An exposed phenylalanine sits on a β-strand of ribosome-binding factor A from Lentisphaerota, with aliphatic side chains nearby and charged residues on the neighbouring helices. This surface was the site for a nanobody (VHH) that was edited round by round, always from the best design so far, the current lead. All structures here were predicted, and every statement about binding was computed from them rather than measured.

Target sequence: MAEKVDRLTRVNELLKREIANAIERGLITAPGMLVSVTEVNTSVDLRNATVYVSIFGGDNAARRKVMNELGEQRLDFQRKLARTLAFKHTPVLDFRLDTRIEKGDRVFELLNEVENHNKHE

Starting nanobody: EVQLVESGGGVVQPGGSLRLSCAASGFTFSFNPMYWYRQAAGIERELIAAISHGGRTFYVDSVKGRFTISRDNSENTMYLQMNSLRAEDTGLYYCARPRSSSGRYSSLDEYLSWGQGTLVTVSS

The predicted pose of the binder on its target:
């Protein structure tokens, strides 16, 4: 049990580093904005990973454009991970905006409202 | 365990300068973005500057041009150079990093790891 938790912690840190490096090397175009990976949460079977990113700067439209580009580049991120990490399977990435860093409760609630609205369309 | 220790606060006259330090331990500093927050009396903590693991920076408008965030990954230390200080800059200054979480937390203290803060007082 403790050994499995330690492995997931190591996996999350490796994914965090490699995804952040890909962003720094310009895989994402974000002029005037700072895009950072704040958390990676990988499933126990290592097949899926949620990647939380923060975006500082830009307006809401520019931030949504960055999140869309992350989704469009998902396979390129996964290819880079496969080349640099010796995993049996490269996890499928799901990028989510992490607005918790600026304001806790209110920003978190607004993020949930946007996600729910988008799902209905 | 994660520890963040701020230092370098003090009393300074308006127009003066201070350099804050944040010594980090218990995590891989070089993999993480780092943040400076400040808290004035009666106000919630506010983000003032952020730095990516690779050194790209962000500043809120009220400090842009006056404050410079930087990091030394070999020393596990983040800095905030504060120039042209004003009375409104008075407060506790905290360094912070993201916490690993499932997103169930309800407050800012649950999303970030914090130091204990260093007091900056700008008064004549």
């Amino acid at each position: 049990m403790a050994e499995k938790v330690d492995r997931l912690t190591r996996v999350n840190e490796l994914l965090k580093r490699e995804i952040a490096n890909a962003i720094e090397r310009g895989l994402i175009t974000a002029p005037g904005m700072l895009v950072s990976v704040t958390e990676v949460n990988t499933s126990v079977d290592l097949r899926n990973a949620t990647v939380y990113v923060s975006i500082f700067g830009g307006d809401n439209a520019a931030r949504r454009k960055v999140m869309n580009e992350l989704g469009e580049q998902r396979l390129d991120f996964q290819r880079k991970l496969a080349r640099t990490l010796a995993f049996k399977h490269t996890p499928v990435l799901d990028f989510r905006l992490d607005t918790r860093i600026e304001k806790g409760d209110r920003v978190f609630e607004l993020l949930n409202e946007v996600e729910n609205h988008n799902k209905h369309e | 365990e994660v520890q963040l220790v701020e230092s370098g606060g003090g009393v300074v006259q308006p127009g003066g300068s201070l350099r804050l330090s944040c010594a980090a331990s218990g995590f891989t500093f070089s993999f993480n973005p780092m943040y400076w927050y400040r808290q004035a009396a009666g106000i919630e903590r506010e983000l003032i500057a952020a730095i990516s693991h690779g050194g790209r920076t962000f500043y809120v408008d009220s400090v842009k041009g006056r404050f410079t965030i930087s990091r030394d990954n070999s020393e596990n230390t983040m800095y905030l150079q504060m120039n042209s200080l004003r009375a409104e800059d008075t407060g506790l200054y905290y360094c912070a990093r993201p916490r690993s979480s499932s997103g169930r937390y309800s407050s800012l203290d649950e999303y970030l790891s914090w130091g204990q803060g260093t007091l900056v007082t700008v008064s004549s």

Residues are numbered sequentially along each chain, without an antibody scheme. At the start, that phenylalanine, target Phe56, was surrounded by binder Tyr35, Leu47, Ala50 and Phe58. The binder's CDR1 loop also reached target Lys16 and Arg17, CDR2 met target Glu24, and CDR3 lay along target Thr38, Glu39, Arg100 and Ile101.

In round 1, incorporating p.Tyr111Ala was predicted to boost affinity. The CDR3 tyrosine had rested against target Arg100, and alanine kept that contact with only a methyl group. The ring was apparently dispensable, and a small residue may have fitted more easily beside the long arginine. This design became the current lead.

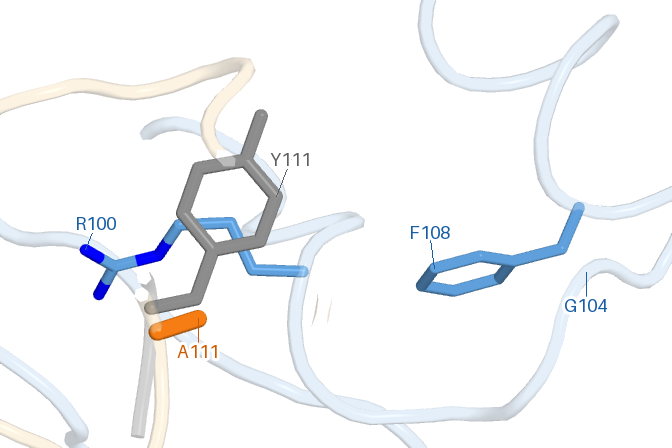
The p.Tyr111Ala edit, with the old side chain in gray, the new in orange, and target Arg100, Gly104 and Phe108 in blue. The close-ups each come from a single predicted structure, whose polar contacts are dashed; some don't hold up in repeat predictions, and the text doesn't count them.

Round 2 paired p.Tyr35Leu with p.Phe58Val, and computed affinity declined steeply from the current lead. Binder Tyr35 had touched target Phe56 and Ile101, while binder Phe58 had covered target Leu34, Phe56 and Gly57. The variant could not be placed reliably, so its contacts were unknown. Trading both rings for smaller aliphatic groups plausibly left the hydrophobic patch poorly covered, and the pair was dropped.

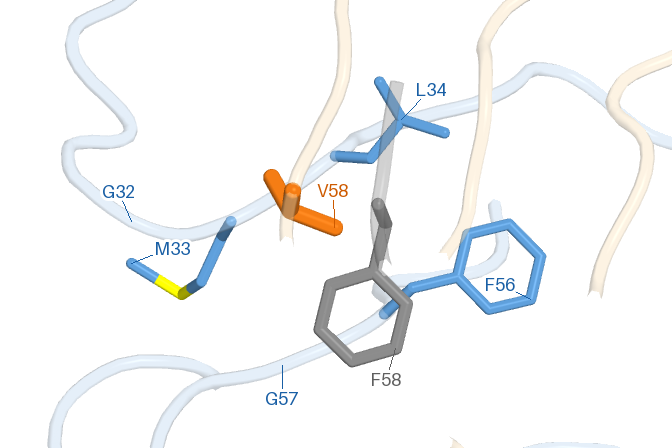
The p.Phe58Val edit near target Leu34, Phe56 and Gly57.

The round 3 binder, bearing p.Asn32Asp, p.Tyr35Trp and p.Gly103His, was expected to stick better than the current lead. At binder position 32, a hydrogen bond to target Lys16 became a salt bridge. The larger ring of Trp35 kept target Phe56 and Ile101 and also reached Thr38. In CDR3, His103 only grazed target Arg100, as glycine had, but neighbouring Arg104 gained a salt bridge to target Glu39. Charge pairing and broader packing could both have helped, and all three edits were carried forward.

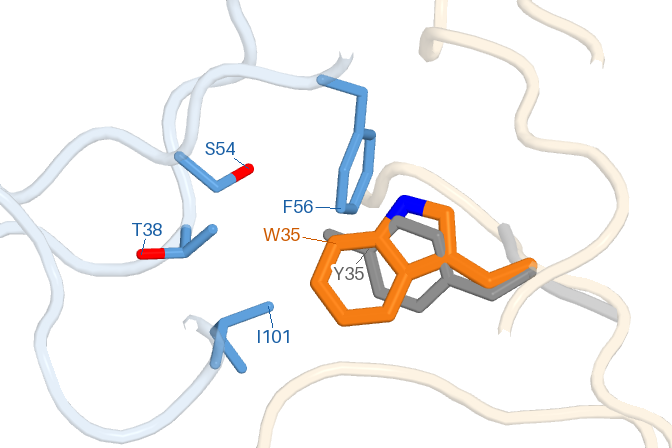
The p.Tyr35Trp edit among target Thr38, Ser54, Phe56 and Ile101.

Incorporating p.Arg56Met, p.Ser101Lys and p.Ala111Glu in round 4 was predicted to reduce affinity sharply. Binder Met56 still touched target Glu24 but lacked the arginine's salt bridge to it and its contact with target Leu34. Binder Lys101 made a backbone hydrogen bond to target Glu39, and Glu111 lay against target Arg100 without pairing charges. Binder Arg104 also lost target Glu39 and Tyr52. The missing salt bridges offered a likely explanation, and none of the edits was kept.

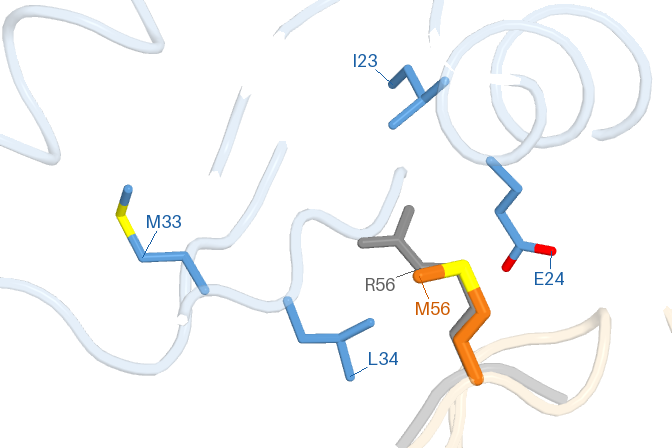
The p.Arg56Met edit beside target Glu24 and Leu34.

For p.Trp35Tyr with p.Ala111Phe in round 5, the modelled result was a large decline from the current lead, which stood. Binder Tyr35 held target Phe56 and Ile101 but no longer reached Thr38, while Phe111 put a ring back against target Arg100. Both edits undid features of earlier gains, though their shares of the loss could not be separated.

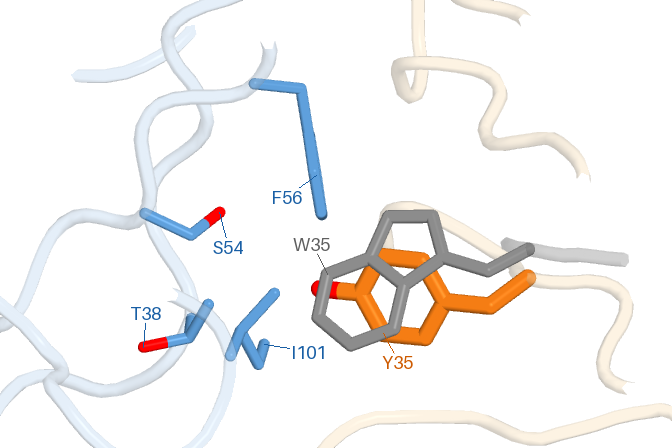
The p.Trp35Tyr edit facing target Thr38, Phe56 and Ile101.

In round 6, the binder bearing p.Ala50Ile and p.Ser101Trp was predicted to hold the target far less well than the current lead. Ile50 in CDR2 added target Leu34 to its Phe56 contact. Trp101 in CDR3 spread over target Glu39, Tyr52, Asp98 and Arg100, where serine had made only glancing contact. However, the binder shifted, and its Arg104 lost target Glu39 and Tyr52. The added bulk may have displaced a better arrangement, and the variant was discarded.

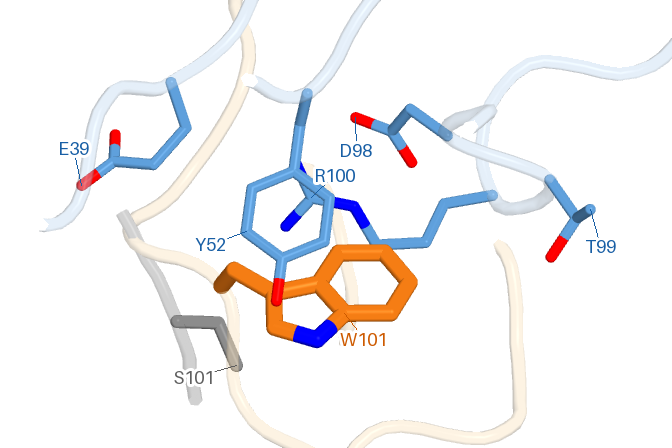
The p.Ser101Trp edit near target Glu39, Tyr52, Asp98 and Arg100, with the old binder overlaid on the new pose.

Round 7 incorporated p.Ser30Phe and p.Arg104Tyr, which lowered predicted affinity. Binder position 30 had no consistent partner before or after. Binder Arg104 had paired with target Glu39 and leaned on target Tyr52, whereas tyrosine found no lasting contact. Losing those interactions seemingly outweighed any relief from removing a positive charge near target Arg100. The current lead was unchanged.

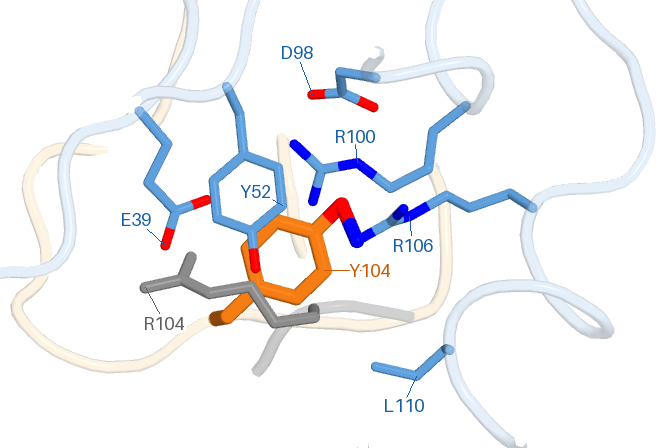
The p.Arg104Tyr edit with target Glu39, Tyr52 and Arg100, the old binder overlaid on the new pose.

The computed verdict on p.Arg99Tyr, alone in round 8, was a decline from the current lead. Binder Arg99 had only brushed target Glu39 and Arg100, and tyrosine brushed just the latter. Yet the binder moved, and its Arg104 again parted from target Glu39 and Tyr52. Arg99 may therefore have helped position CDR3 despite little direct contact, and it was retained.

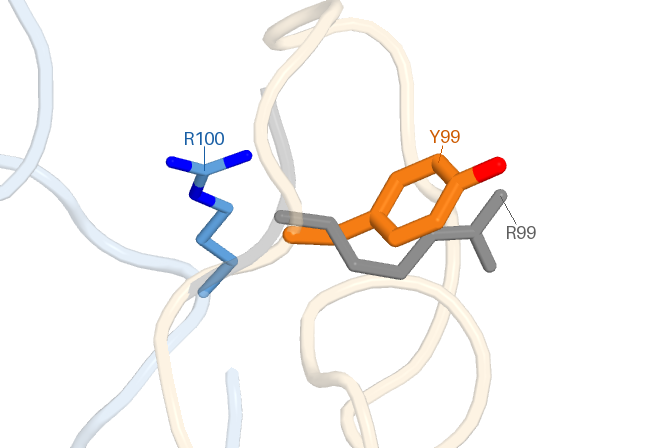
The p.Arg99Tyr edit beside target Arg100.

The round 9 binder, bearing p.Ser30Tyr, p.Ala50Val and p.Ser101Asn, was expected to stick less well than the current lead. Binder position 30 still had no steady partner, Val50 touched target Leu34 as well as Phe56, and Asn101 made a backbone hydrogen bond to target Glu39. In a shifted pose, binder Ser102 gained hydrogen bonds to target Glu39 and Arg100, but binder Arg104 lost its partners. As in round 6, enlarging positions 50 and 101 together accompanied a shift, suggesting limited room at one or both. The edits were set aside.

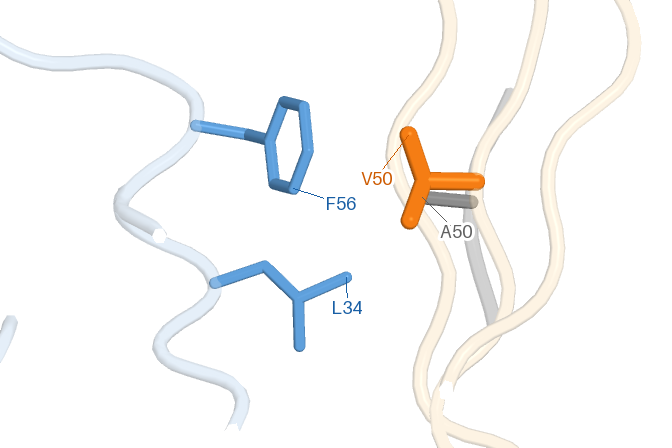
The p.Ala50Val edit next to target Leu34 and Phe56.

Incorporating p.Ser100Arg and p.Tyr105Phe in round 10 reduced modelled affinity. Binder Ser100 had skimmed target Glu39, and its replacement formed a salt bridge with target Glu13. Binder Phe105 lightly touched target Arg100, where tyrosine had made no stable contact. These contacts did not explain the decline, and neither edit went forward.

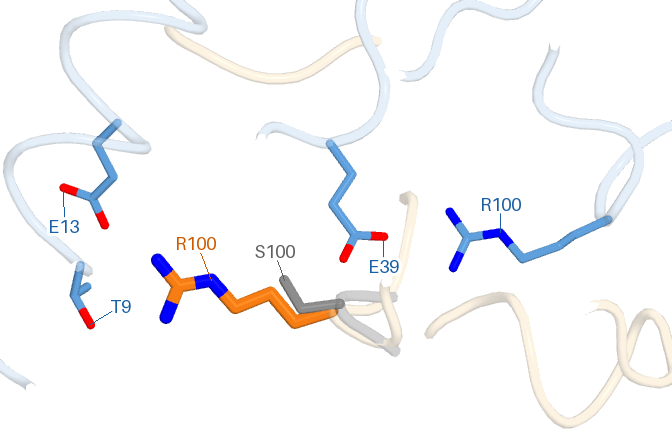
The p.Ser100Arg edit with target Thr9, Glu13, Glu39 and Arg100.

For p.Asp32Glu with p.Phe58Tyr in round 11, the affinity prediction was an improvement over the current lead. Binder Glu32 preserved the salt bridge to target Lys16, and Tyr58 covered target Leu34, Phe56 and Gly57 as phenylalanine had. With the partners unchanged, the cause was unclear, although the longer acid or the added hydroxyl might have refined the fit. Both edits entered the current lead.

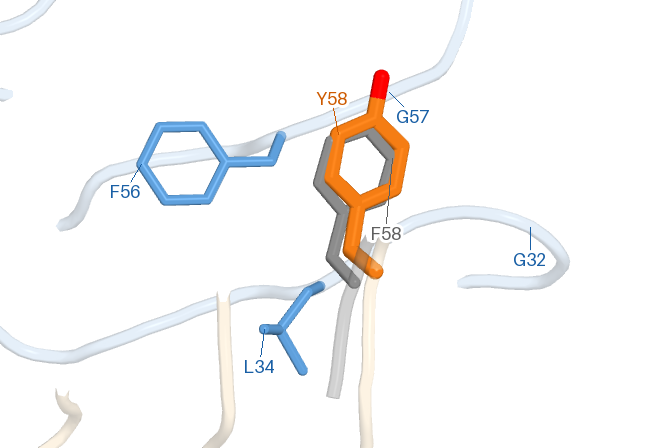
The p.Phe58Tyr edit near target Gly32, Leu34, Phe56 and Gly57.

In round 12, the binder bearing p.Pro33Gln was predicted to stick far worse than the current lead. The CDR1 proline had sat against target Ser36. Glutamine kept that contact and added hydrogen bonds to target Ser36 and the Val37 backbone, while the pose shifted and binder Ser102 bonded to target Thr9. Proline's compact, rigid ring probably supported a loop shape that mattered more than these bonds, and it stayed.

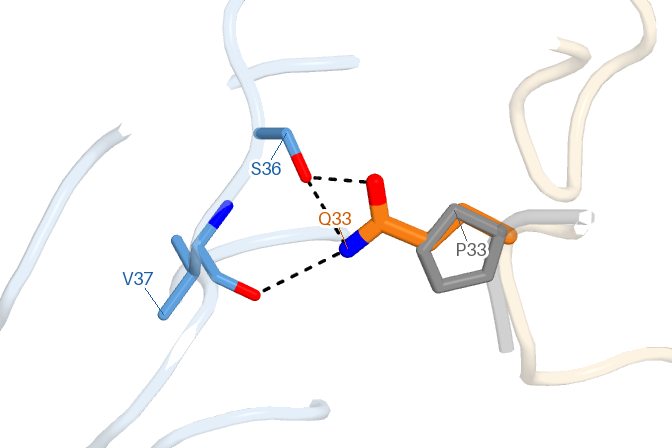
The p.Pro33Gln edit beside target Ser36 and Val37.

Incorporating p.Ser101Tyr and p.Leu108Tyr in round 13 cut predicted affinity heavily. Binder Tyr101 lay against target Glu39 and Arg100, which serine had hardly reached, and made a backbone hydrogen bond to Glu39. Binder Tyr108 touched target Ile101 as leucine had, and binder Arg97 no longer sat near the like charge of target Lys16. Nothing in these contacts accounted for the loss, though the rings may have crowded CDR3. Both edits were dropped.

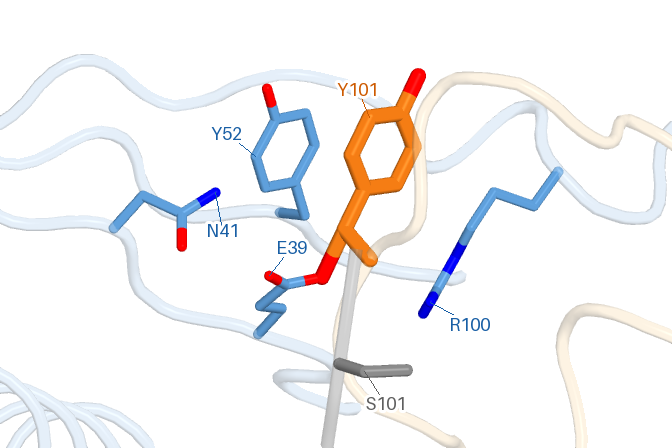
The p.Ser101Tyr edit near target Glu39, Asn41, Tyr52 and Arg100, with the old binder overlaid on the new pose.

Round 14 tested p.Phe31Glu, and computed affinity fell far below that of the current lead. The CDR1 phenylalanine had rested against target Arg17, and glutamate kept the contact and added a salt bridge. An aromatic face can lie broadly along an arginine, whereas a carboxylate must shed water to pair with it, which may explain the poor exchange. Phe31 was kept.

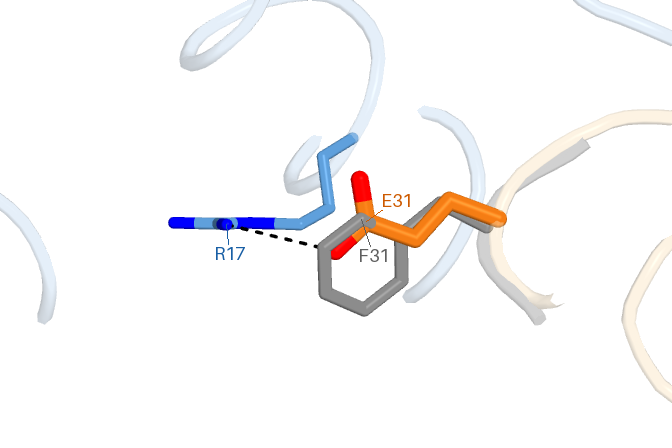
The p.Phe31Glu edit beside target Arg17.

The round 15 binder, bearing p.Trp35Tyr and p.Arg56Lys, was expected to bind less well than the current lead and was not adopted. Binder Lys56 touched target Glu24 and Leu34 like the arginine, which by then had no salt bridge. Binder Tyr35 again fell short of target Thr38, although framework Tyr37 gained a hydrogen bond to the backbone of target Ile101. Together with round 5, this pointed to a preference for tryptophan without isolating it.

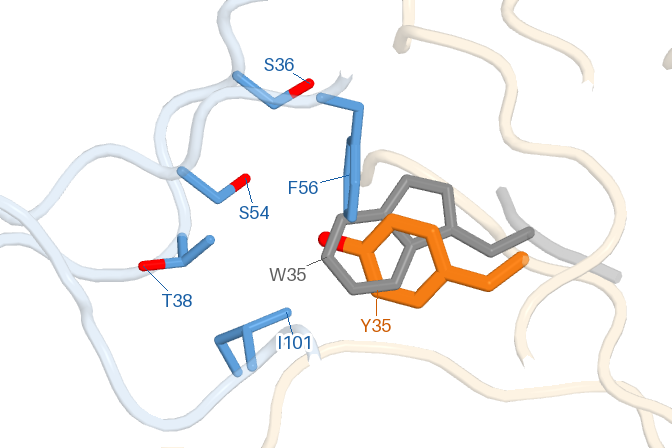
The p.Trp35Tyr edit among target Ser36, Thr38, Phe56 and Ile101.

The best design overall came from round 11. It differed from the start by p.Asn32Glu, p.Tyr35Trp, p.Phe58Tyr, p.Gly103His and p.Tyr111Ala, and was predicted to bind far better, with a confidently modelled interface.

Final nanobody: EVQLVESGGGVVQPGGSLRLSCAASGFTFSFEPMWWYRQAAGIERELIAAISHGGRTYYVDSVKGRFTISRDNSENTMYLQMNSLRAEDTGLYYCARPRSSSHRYSSLDEALSWGQGTLVTVSS

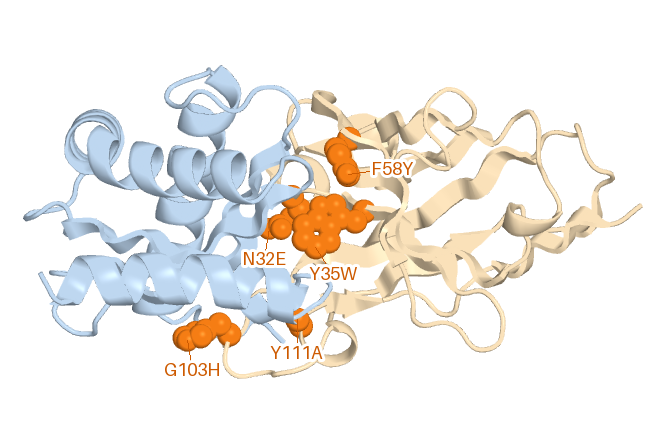
The final complex, with the target in pale blue, the binder in pale orange and side chains that differ from the start as orange spheres.

The predictions favored broad aromatic cover of the patch around target Phe56, supplied by binder Trp35 and Tyr58 alongside Leu47 and a small Ala50. Binder Leu108 and Leu112 covered target Ile101, and alanine at binder position 111 suited target Arg100. In CDR1, they favored aromatic Phe31 against target Arg17, an acid at 32 for target Lys16, and Pro33 against target Ser36. Binder Ser52, His53 and Arg56 stayed around target Glu24.

The predictions disfavored variants with smaller aliphatic residues at binder positions 35 and 58 or larger residues at 50 and 101, though these were only tried in combination. Replacing binder Arg99 or Arg104 also accompanied losses, even though neither held a firm contact in the final interface. Every variant that shifted the pose fared worse, and an extra hydrogen bond or salt bridge did not make up for losing the binder's proline at 33 or its ring at 31.